# A nanobody interface on an ATP-cone domain-containing protein

The starting design is a nanobody (VHH) that sits against a helix of its target, an ATP-cone domain-containing protein, and engages it with all three complementarity-determining regions (CDRs).

Target sequence: MPHIVKRRGHKEPFDGKKVYAASYAACRNAHLSEMLAENIADTVQKRLESWVDAKNEISSDEIFREIITVLKELHPDAAFLFETHRDIS

Starting nanobody sequence: EVQLVESGGGLVQPGGSLRLSCAASGFKIDLYLMSWVRQAPGKGLEWIGRILPKGSTEYNPSLESLVTISRDNSKNTLYLQMNSLRAEDTATYYCARYSEYTEDPLGGIKYWGQGTTVTVSS

Co-folded model of the target and the binder:
């Protein structure tokens, strides 16, 4: 698993479950059904995992932008909500 | 390059069964929402059903008892099994891949195959 370099220099493993959870929440906030939200979130997680596997080290900002890129293709309203509701972290 | 190639169409007698195949290339079929759609001569598009990336299926309620969608991810191939065929099932059958995932089953489709023709006739 590639490491994520946080803004303060701490490294931690990439966690695909966090990608899933964030994508799922964005889809539900966009009023997609549970079934469609689950499938979009699964797709984003799988695409992010594949994208991350090609890398040695990535920043949390790079991961955030790639999630937006994938979500924009799958459901633009969910991507907008994900981008604009990013937590304070 | 995304390509979808349907096959398995032909002439079939009423009451018969047929399995259509869709060979996909340029993407992995278990990462995308995909549909079967048909168009009878002189008619509009009729959505048959779709398979979600996680493997569950949704069907047009009027066709649900007659059709089954499945896939073989190792062959990157989508299937449509049709049973108890009737003259009204005569149509060109298309495999389709979504780009945008929407609740409207005909919305968000970006890629279409060329179609395979099924003729149900005595």
């Amino acid at each position: 698993m590639p490491h994520i370099v946080k803004r303060r220099g701490h490294k931690e493993p990439f966690d695909g479950k966090k990608v899933y959870a964030a994508s799922y929440a964005a889809c539900r906030n966009a009023h997609l059904s549970e079934m469609l939200a689950e499938n979009i979130a699964d797709t984003v997680q799988k695409r992010l995992e594949s994208w991350v596997d090609a890398k040695n080290e990535i920043s949390s900002d790079e991961i955030f932008r790639e999630i937006i890129t994938v979500l924009k293709e799958l459901h633009p309203d969910a991507a907008f909500l994900f981008e604009t509701h990013r937590d304070i972290s | 390059e995304v390509q979808l190639v349907e096959s398995g169409g032909g002439l079939v007698q009423p009451g018969g069964s047929l399995r259509l195949s869709c060979a996909a290339s340029g993407f992995k079929i278990d990462l995308y929402l995909m549909s079967w759609v048909r168009q009878a001569p002189g008619k509009g598009l009729e959505w048959i059903g779709r398979i979600l990336p996680k493997g569950s299926t949704e069907y047009n309620p009027s066709l649900e008892s007659l059709v089954t969608i499945s896939r073989d991810n190792s062959k990157n191939t989508l299937y449509l099994q049709m049973n108890s065929l009737r003259a009204e099932d005569t149509a060109t059958y298309y495999c389709a891949r979504y780009s945008e995932y929407t609740e409207d089953p005909l919305g968000g489709i970006k890629y279409w195959g060329q179609g395979t023709t099924v003729t149900v006739s005595s």

Residues are numbered sequentially along each chain, without an antibody numbering scheme. In CDR1, Leu31 and Tyr32 rest against target Lys46 and Arg47, respectively. In CDR2, Leu52, Pro53, Lys54 and Glu58 cover an earlier stretch of the same helix, formed by target Met35, Asn39 and Asp42. CDR3 spans the start of this helix and a separate segment running from target Glu73 to Pro76. Its Arg97 forms a salt bridge with Glu73, its Tyr101 lies against target Ile40 and Leu74, and its Glu103 hydrogen-bonds to target Ser33.

All structures are predictions, and every change in binding is a computational model's assessment of them rather than a measurement. Each mutant is made from, and compared with, the best design so far, called the baseline.

## CDR2 and the start of the target helix

The first mutant has phenylalanine in place of Leu52, a CDR2 residue that lies against target Met35 and Asn39. It underperforms the starting design by a wide margin in silico. The mutant cannot be placed reliably on the target, so its contacts are unknown, but a rigid aromatic ring may fit this surface less readily than leucine does.

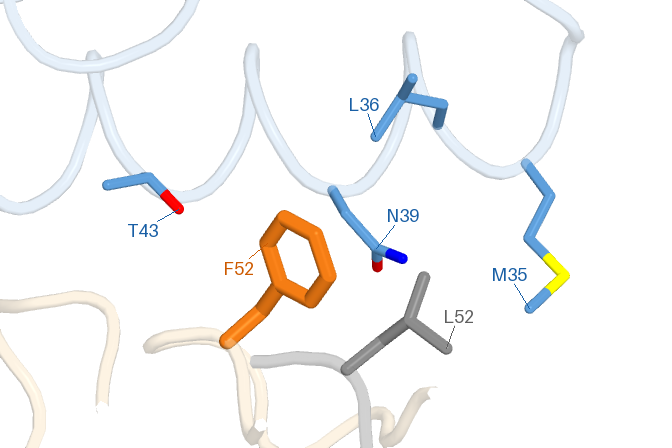
Phenylalanine (orange) in place of binder Leu52 (gray), with target Met35, Leu36, Asn39 and Thr43 in blue. These views use one predicted model apiece and draw its polar contacts as dashes; the discussion ignores those that don't recur across predictions.

Tyrosine in place of Ser56 enlarges a CDR2 side chain that only grazes target Met35. The substitution is predicted to impair binding. No dependable structure emerges to explain why. Aromatic rings often pair well with methionine, but having one nearby does not appear to be enough here.

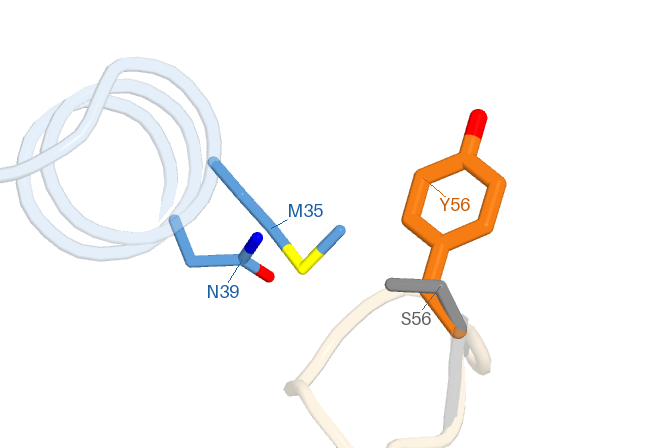
Tyrosine in place of binder Ser56, overlaid on the baseline pose beside target Met35 and Asn39.

The next mutant carries lysine in place of Arg50, which makes marginal contact from CDR2 with target Leu36. It underperforms in silico, and its position on the target is uncertain. Since the positive charge is retained, arginine's longer reach or richer hydrogen bonding may matter, possibly within the nanobody itself.

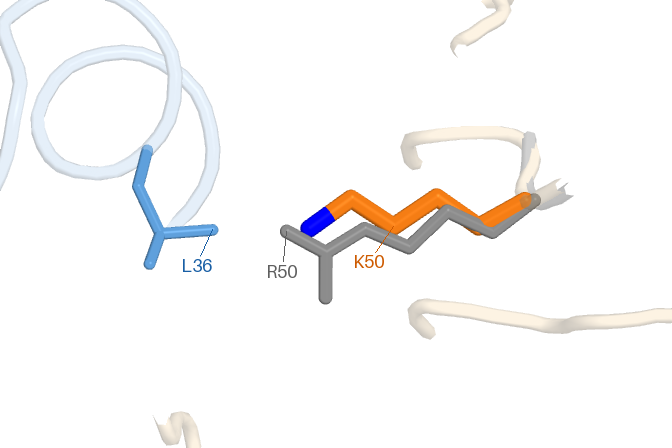
Lysine in place of binder Arg50, superimposed on the baseline pose with target Leu36.

Leucine in place of Pro53 alters a CDR2 residue that rests on target Asn39. This substitution is predicted to improve binding greatly, and the mutant becomes the baseline.

Leu53 packs farther along the helix, against target Thr43 and Lys46, and the surrounding contacts shift too. Binder Asp30 gains a salt bridge with target Lys46, binder Lys54 gains one with target Asp42, and binder Leu31 reaches target Ser50. Meanwhile, binder Leu52 gives up its packing against Met35 and Asn39, and the Lys54 backbone loses its hydrogen bond to Asn39. A plausible reading is that a longer hydrophobic side chain, without proline's backbone constraint, lets the loops settle where complementary charges meet.

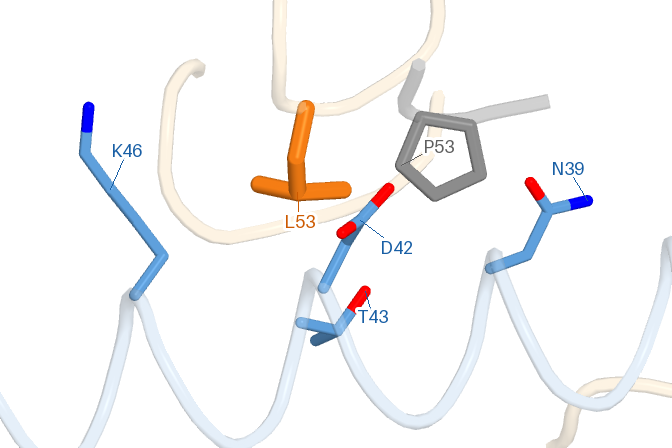
Leucine in place of binder Pro53, with target Asn39, Asp42, Thr43 and Lys46.

## CDR3 and its border with CDR2

On the Leu53 baseline, proline in place of Ser99 changes a CDR3 residue that hydrogen-bonds to target Glu73. In silico, the mutant underperforms severely. Its complex is too uncertain to inspect. Proline has neither a hydroxyl nor a backbone NH to offer a carboxylate, and its ring may also distort the loop.

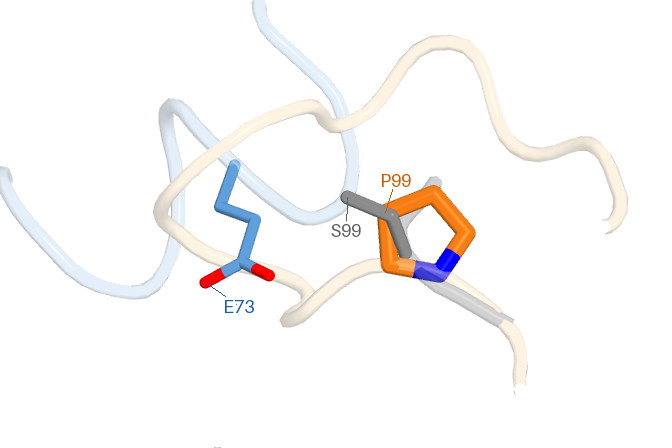
Proline in place of binder Ser99, laid over the baseline pose near target Glu73.

Arginine in place of Ser99 exchanges the same small hydrogen-bonding partner of target Glu73 for a long, positively charged one. A large impairment of binding is predicted, with no trustworthy arrangement of the two proteins. Although arginine could pair with glutamate in principle, the position may have room only for a small residue, and binder Arg97 already offers Glu73 a positive charge.

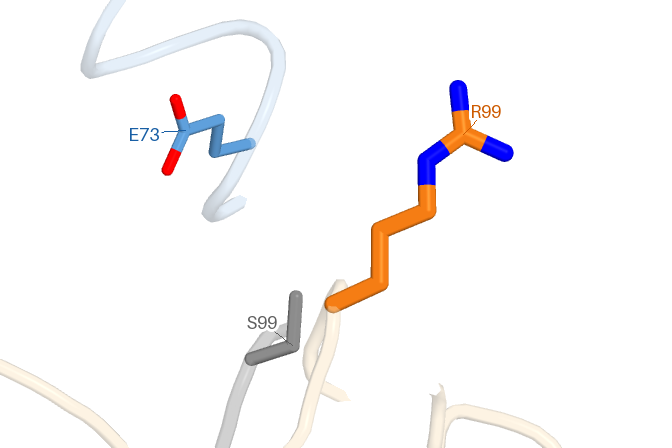
Arginine in place of binder Ser99, shown with target Glu73.

Phenylalanine in place of Leu52 is next examined alongside Leu53, in a baseline where the leucine at position 52 only brushes target Asn39. The mutant strongly underperforms in silico.

Phe52 packs against target Leu36 and Asn39. In CDR3, Glu100 gains contact with target Pro76, while Tyr101 gains contact with Leu36 and a backbone hydrogen bond to target His75. However, binder Asp30 loses its salt bridge to target Lys46, binder Leu31 leaves target Ser50, and binder Ser99 loses its hydrogen bond to target Glu73. The ring seems to shift the nanobody so that the added contacts are worth less than those surrendered.

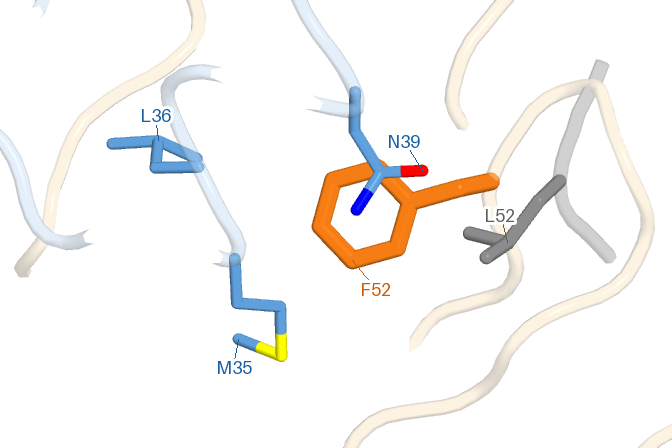
Phenylalanine in place of binder Leu52, beside target Met35, Leu36 and Asn39.

Another mutant has lysine in place of Ser99, putting a flexible, positively charged side chain where serine hydrogen-bonds to target Glu73. This is predicted to impair binding sharply. No contacts can be assigned with confidence. Taken with proline and arginine, the result suggests that a compact hydrogen-bond donor suits this part of CDR3 better than added charge or rigidity.

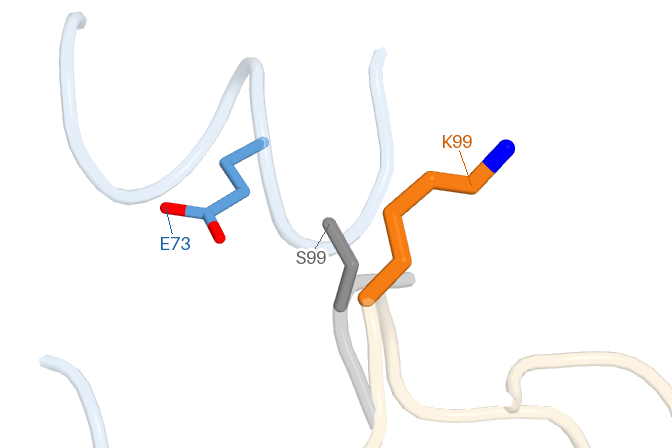
Lysine in place of binder Ser99, overlaid on the baseline pose with target Glu73.

Isoleucine in place of Tyr101 alters a CDR3 residue that nestles among target Asn39, Ile40, Thr43 and Leu74. The tyrosine also hydrogen-bonds to Thr43, and its backbone pairs with that of Leu74. The mutant underperforms the baseline heavily in silico.

Ile101 keeps the backbone bond and touches target Leu36, Asn39, Ile40 and Leu74, but it has no packing or hydrogen bond with Thr43. Binder Glu103 also loses its bond to the backbone of target Ser33. Hydrophobic contact alone thus appears insufficient, probably because isoleucine lacks tyrosine's reach and polar tip.

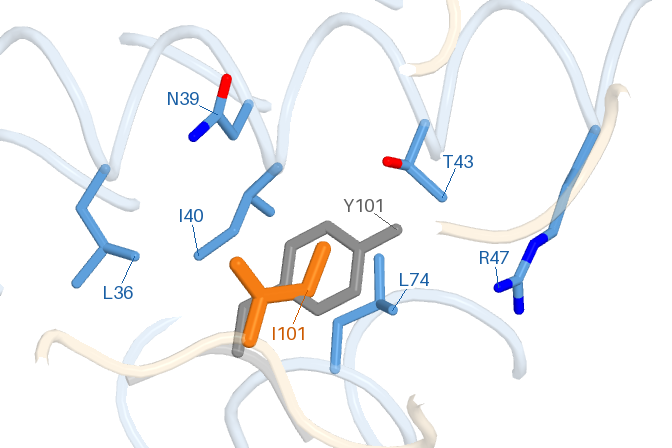
Isoleucine in place of binder Tyr101, among target Leu36, Asn39, Ile40, Thr43, Arg47 and Leu74.

Farther along CDR3, histidine in place of Glu103 replaces a residue that lies against target Leu36 and hydrogen-bonds to both the backbone and side chain of target Ser33. Predicted binding is greatly impaired, and the mutant's placement is unresolved. A carboxylate can accept hydrogen bonds from a backbone NH and a hydroxyl at once, an arrangement that histidine's ring is unlikely to reproduce.

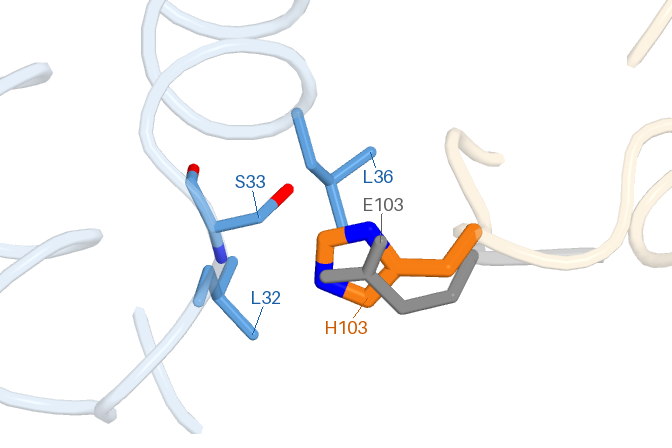
Histidine in place of binder Glu103, superimposed on the baseline pose near target Leu32, Ser33 and Leu36.

Threonine in place of Glu103 presents a short, neutral, polar side chain to the same site at target Ser33 and Leu36. This mutant underperforms by a large margin in silico. Thr103 makes no persistent contact with the target, which suggests that it cannot span the gap. Both substitutions at this position are consistent with a need for glutamate's length together with its carboxylate.

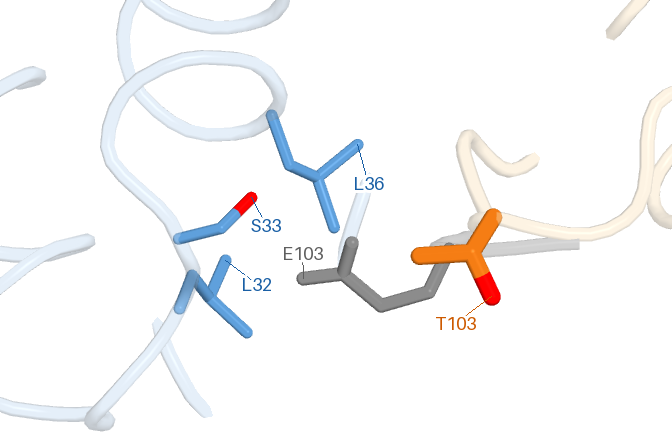
Threonine in place of binder Glu103, with target Leu32, Ser33 and Leu36.

## The charged patches and the helix face

In CDR1, aspartate in place of Leu31 changes a residue that packs against target Lys46, Arg47 and Ser50 and hydrogen-bonds to Arg47 through its backbone. The substitution is predicted to impair binding severely. Without a reliable complex, the reason is tentative. An acid might seem suited to this basic patch, but lysine and arginine have long hydrocarbon stems, which leucine can cover and aspartate cannot cover well.

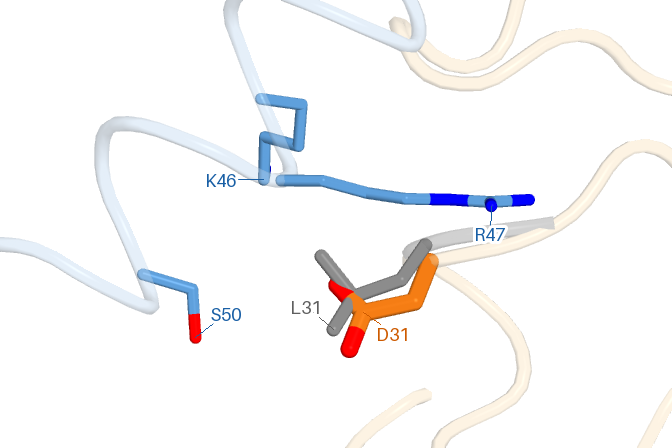
Aspartate in place of binder Leu31, laid over the baseline pose with target Lys46, Arg47 and Ser50.

Tyrosine in place of Lys54 introduces an aromatic ring where the CDR2 lysine lies against target Asp42 and forms a salt bridge with it. In silico, the mutant greatly underperforms. Its binding geometry remains uncertain, but a neutral tyrosine cannot preserve the charge pair, and that loss is a likely cause.

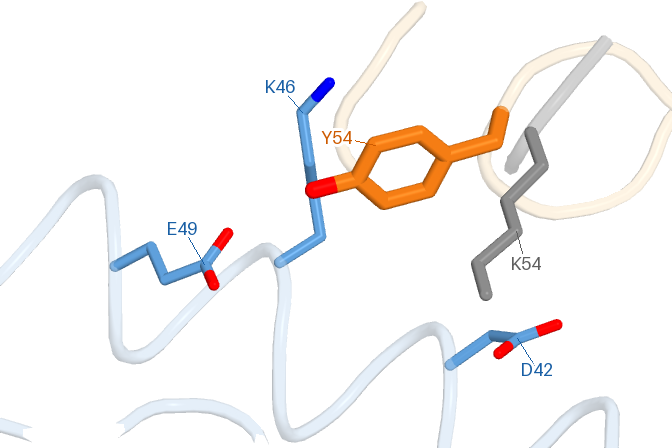
Tyrosine in place of binder Lys54, overlaid on the baseline pose beside target Asp42, Lys46 and Glu49.

Glycine in place of Glu100 removes a CDR3 side chain that only skims target Glu73, Leu74 and Pro76. The prediction is a large impairment of binding. No convincing complex is obtained, and such light contacts do not explain the size of the effect. Glycine may loosen the backbone between binder Ser99 and Tyr101, both of which hydrogen-bond to the target in the baseline.

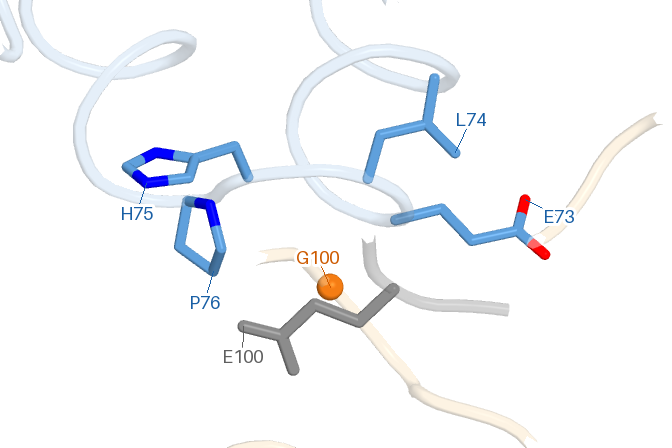
Glycine in place of binder Glu100, near target Glu73, Leu74, His75 and Pro76.

Phenylalanine in place of Tyr101 keeps the CDR3 ring that meets target Asn39, Ile40, Thr43 and Leu74, while omitting the hydroxyl that bonds to Thr43. The mutant underperforms steeply in silico and cannot be positioned with confidence. Because the hydroxyl is the only chemical difference, this result supports the inference from isoleucine that the hydrogen bond to Thr43 helps anchor the loop.

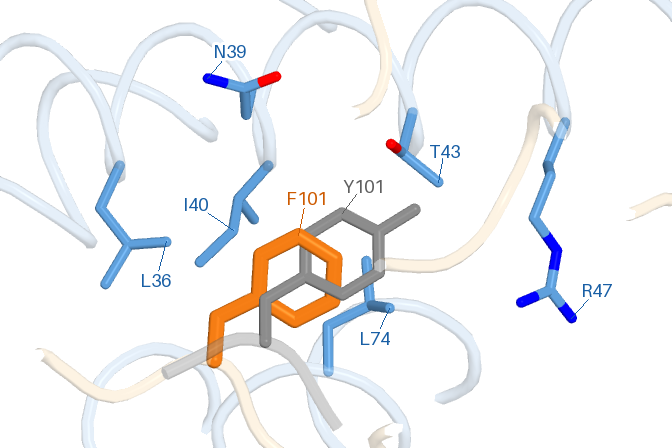
Phenylalanine in place of binder Tyr101, with target Leu36, Asn39, Ile40, Thr43, Arg47 and Leu74.

Isoleucine in place of Leu53 moves the branch point of the CDR2 side chain that rests on target Thr43 and Lys46. The mutant outperforms the Leu53 design in silico and is carried forward as the baseline. Ile53 retains those contacts and also packs against target Asp42. Branching closer to the backbone may fit this turn of the helix more snugly or help steady the loop.

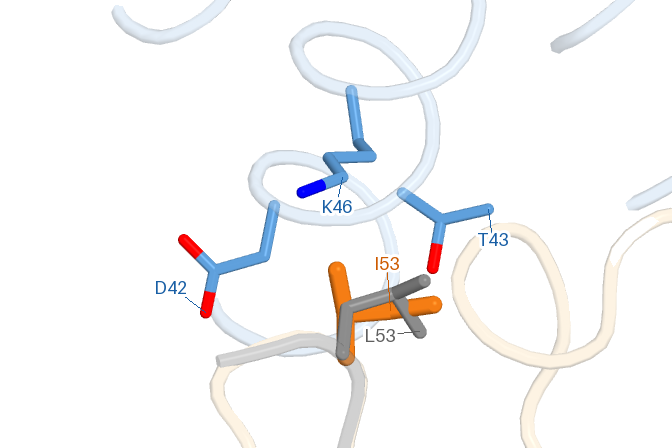
Isoleucine in place of binder Leu53, against target Asp42, Thr43 and Lys46.

On the Ile53 baseline, phenylalanine in place of Leu52 enlarges a side chain that has only glancing contact with target Asn39. The substitution is predicted to impair binding, so leucine stays.

Phe52 lies against target Met35 and Asn39, binder Glu100 gains packing with target Leu74 and Pro76, and binder Tyr101 reaches target Leu36. In CDR1, however, Leu31 loses contact with target Ser50 and Leu33 with target Asn39. As on the Leu53 baseline, the ring appears to gain contacts at the expense of how CDR1 sits.

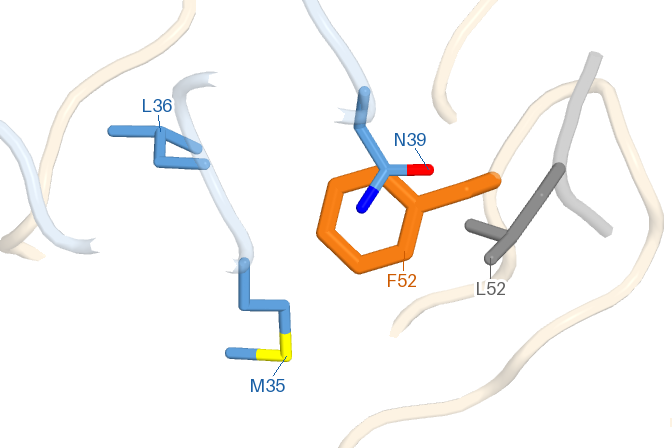
Phenylalanine in place of binder Leu52, shown with target Met35, Leu36 and Asn39.

## The interface as a whole

The best design differs from the start only by isoleucine in place of Pro53, reached by way of leucine. It outperforms the starting design by a wide margin in silico, and its interface is predicted with confidence.

Final nanobody sequence: EVQLVESGGGLVQPGGSLRLSCAASGFKIDLYLMSWVRQAPGKGLEWIGRILIKGSTEYNPSLESLVTISRDNSKNTLYLQMNSLRAEDTATYYCARYSEYTEDPLGGIKYWGQGTTVTVSS

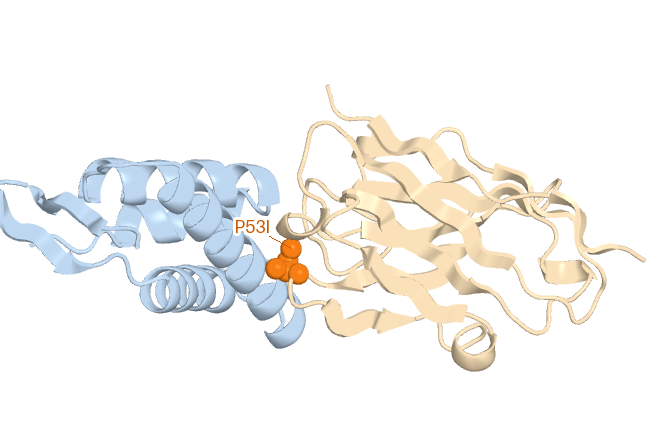
The whole final complex, with the target in pale blue, the nanobody in pale orange and the substituted side chain, Ile53, as orange spheres.

Along the target helix, the predictions favor aliphatic packing flanked by complementary charges. Binder position 53 does best with a branched hydrophobic residue, preferably isoleucine, against target Asp42, Thr43 and Lys46. Binder Leu31 covers target Lys46, Arg47 and Ser50, with binder Tyr32 and Leu33 adding contact at Arg47 and Asn39. Binder Asp30, Lys54 and Arg97 form salt bridges with target Lys46, Asp42 and Glu73, respectively, although only Lys54 among them is tested by substitution.

In CDR3, the predictions favor precisely placed polar groups: a tyrosine at 101 whose hydroxyl reaches target Thr43, and a glutamate at 103 that reaches target Ser33. They also favor keeping binder Ser99 and Glu100, along with Arg50 and Ser56 in CDR2, even though none is a main contact in the final interface.

The substitutions to avoid, on these predictions, are the aromatic ones tried at binder positions 52, 54 and 56, aspartate at 31, proline or a long basic residue at 99, glycine at 100, and those that remove the hydroxyl at 101 or the carboxylate at 103. Added contact appears to help only when CDR1 stays seated and the main polar pairings remain intact.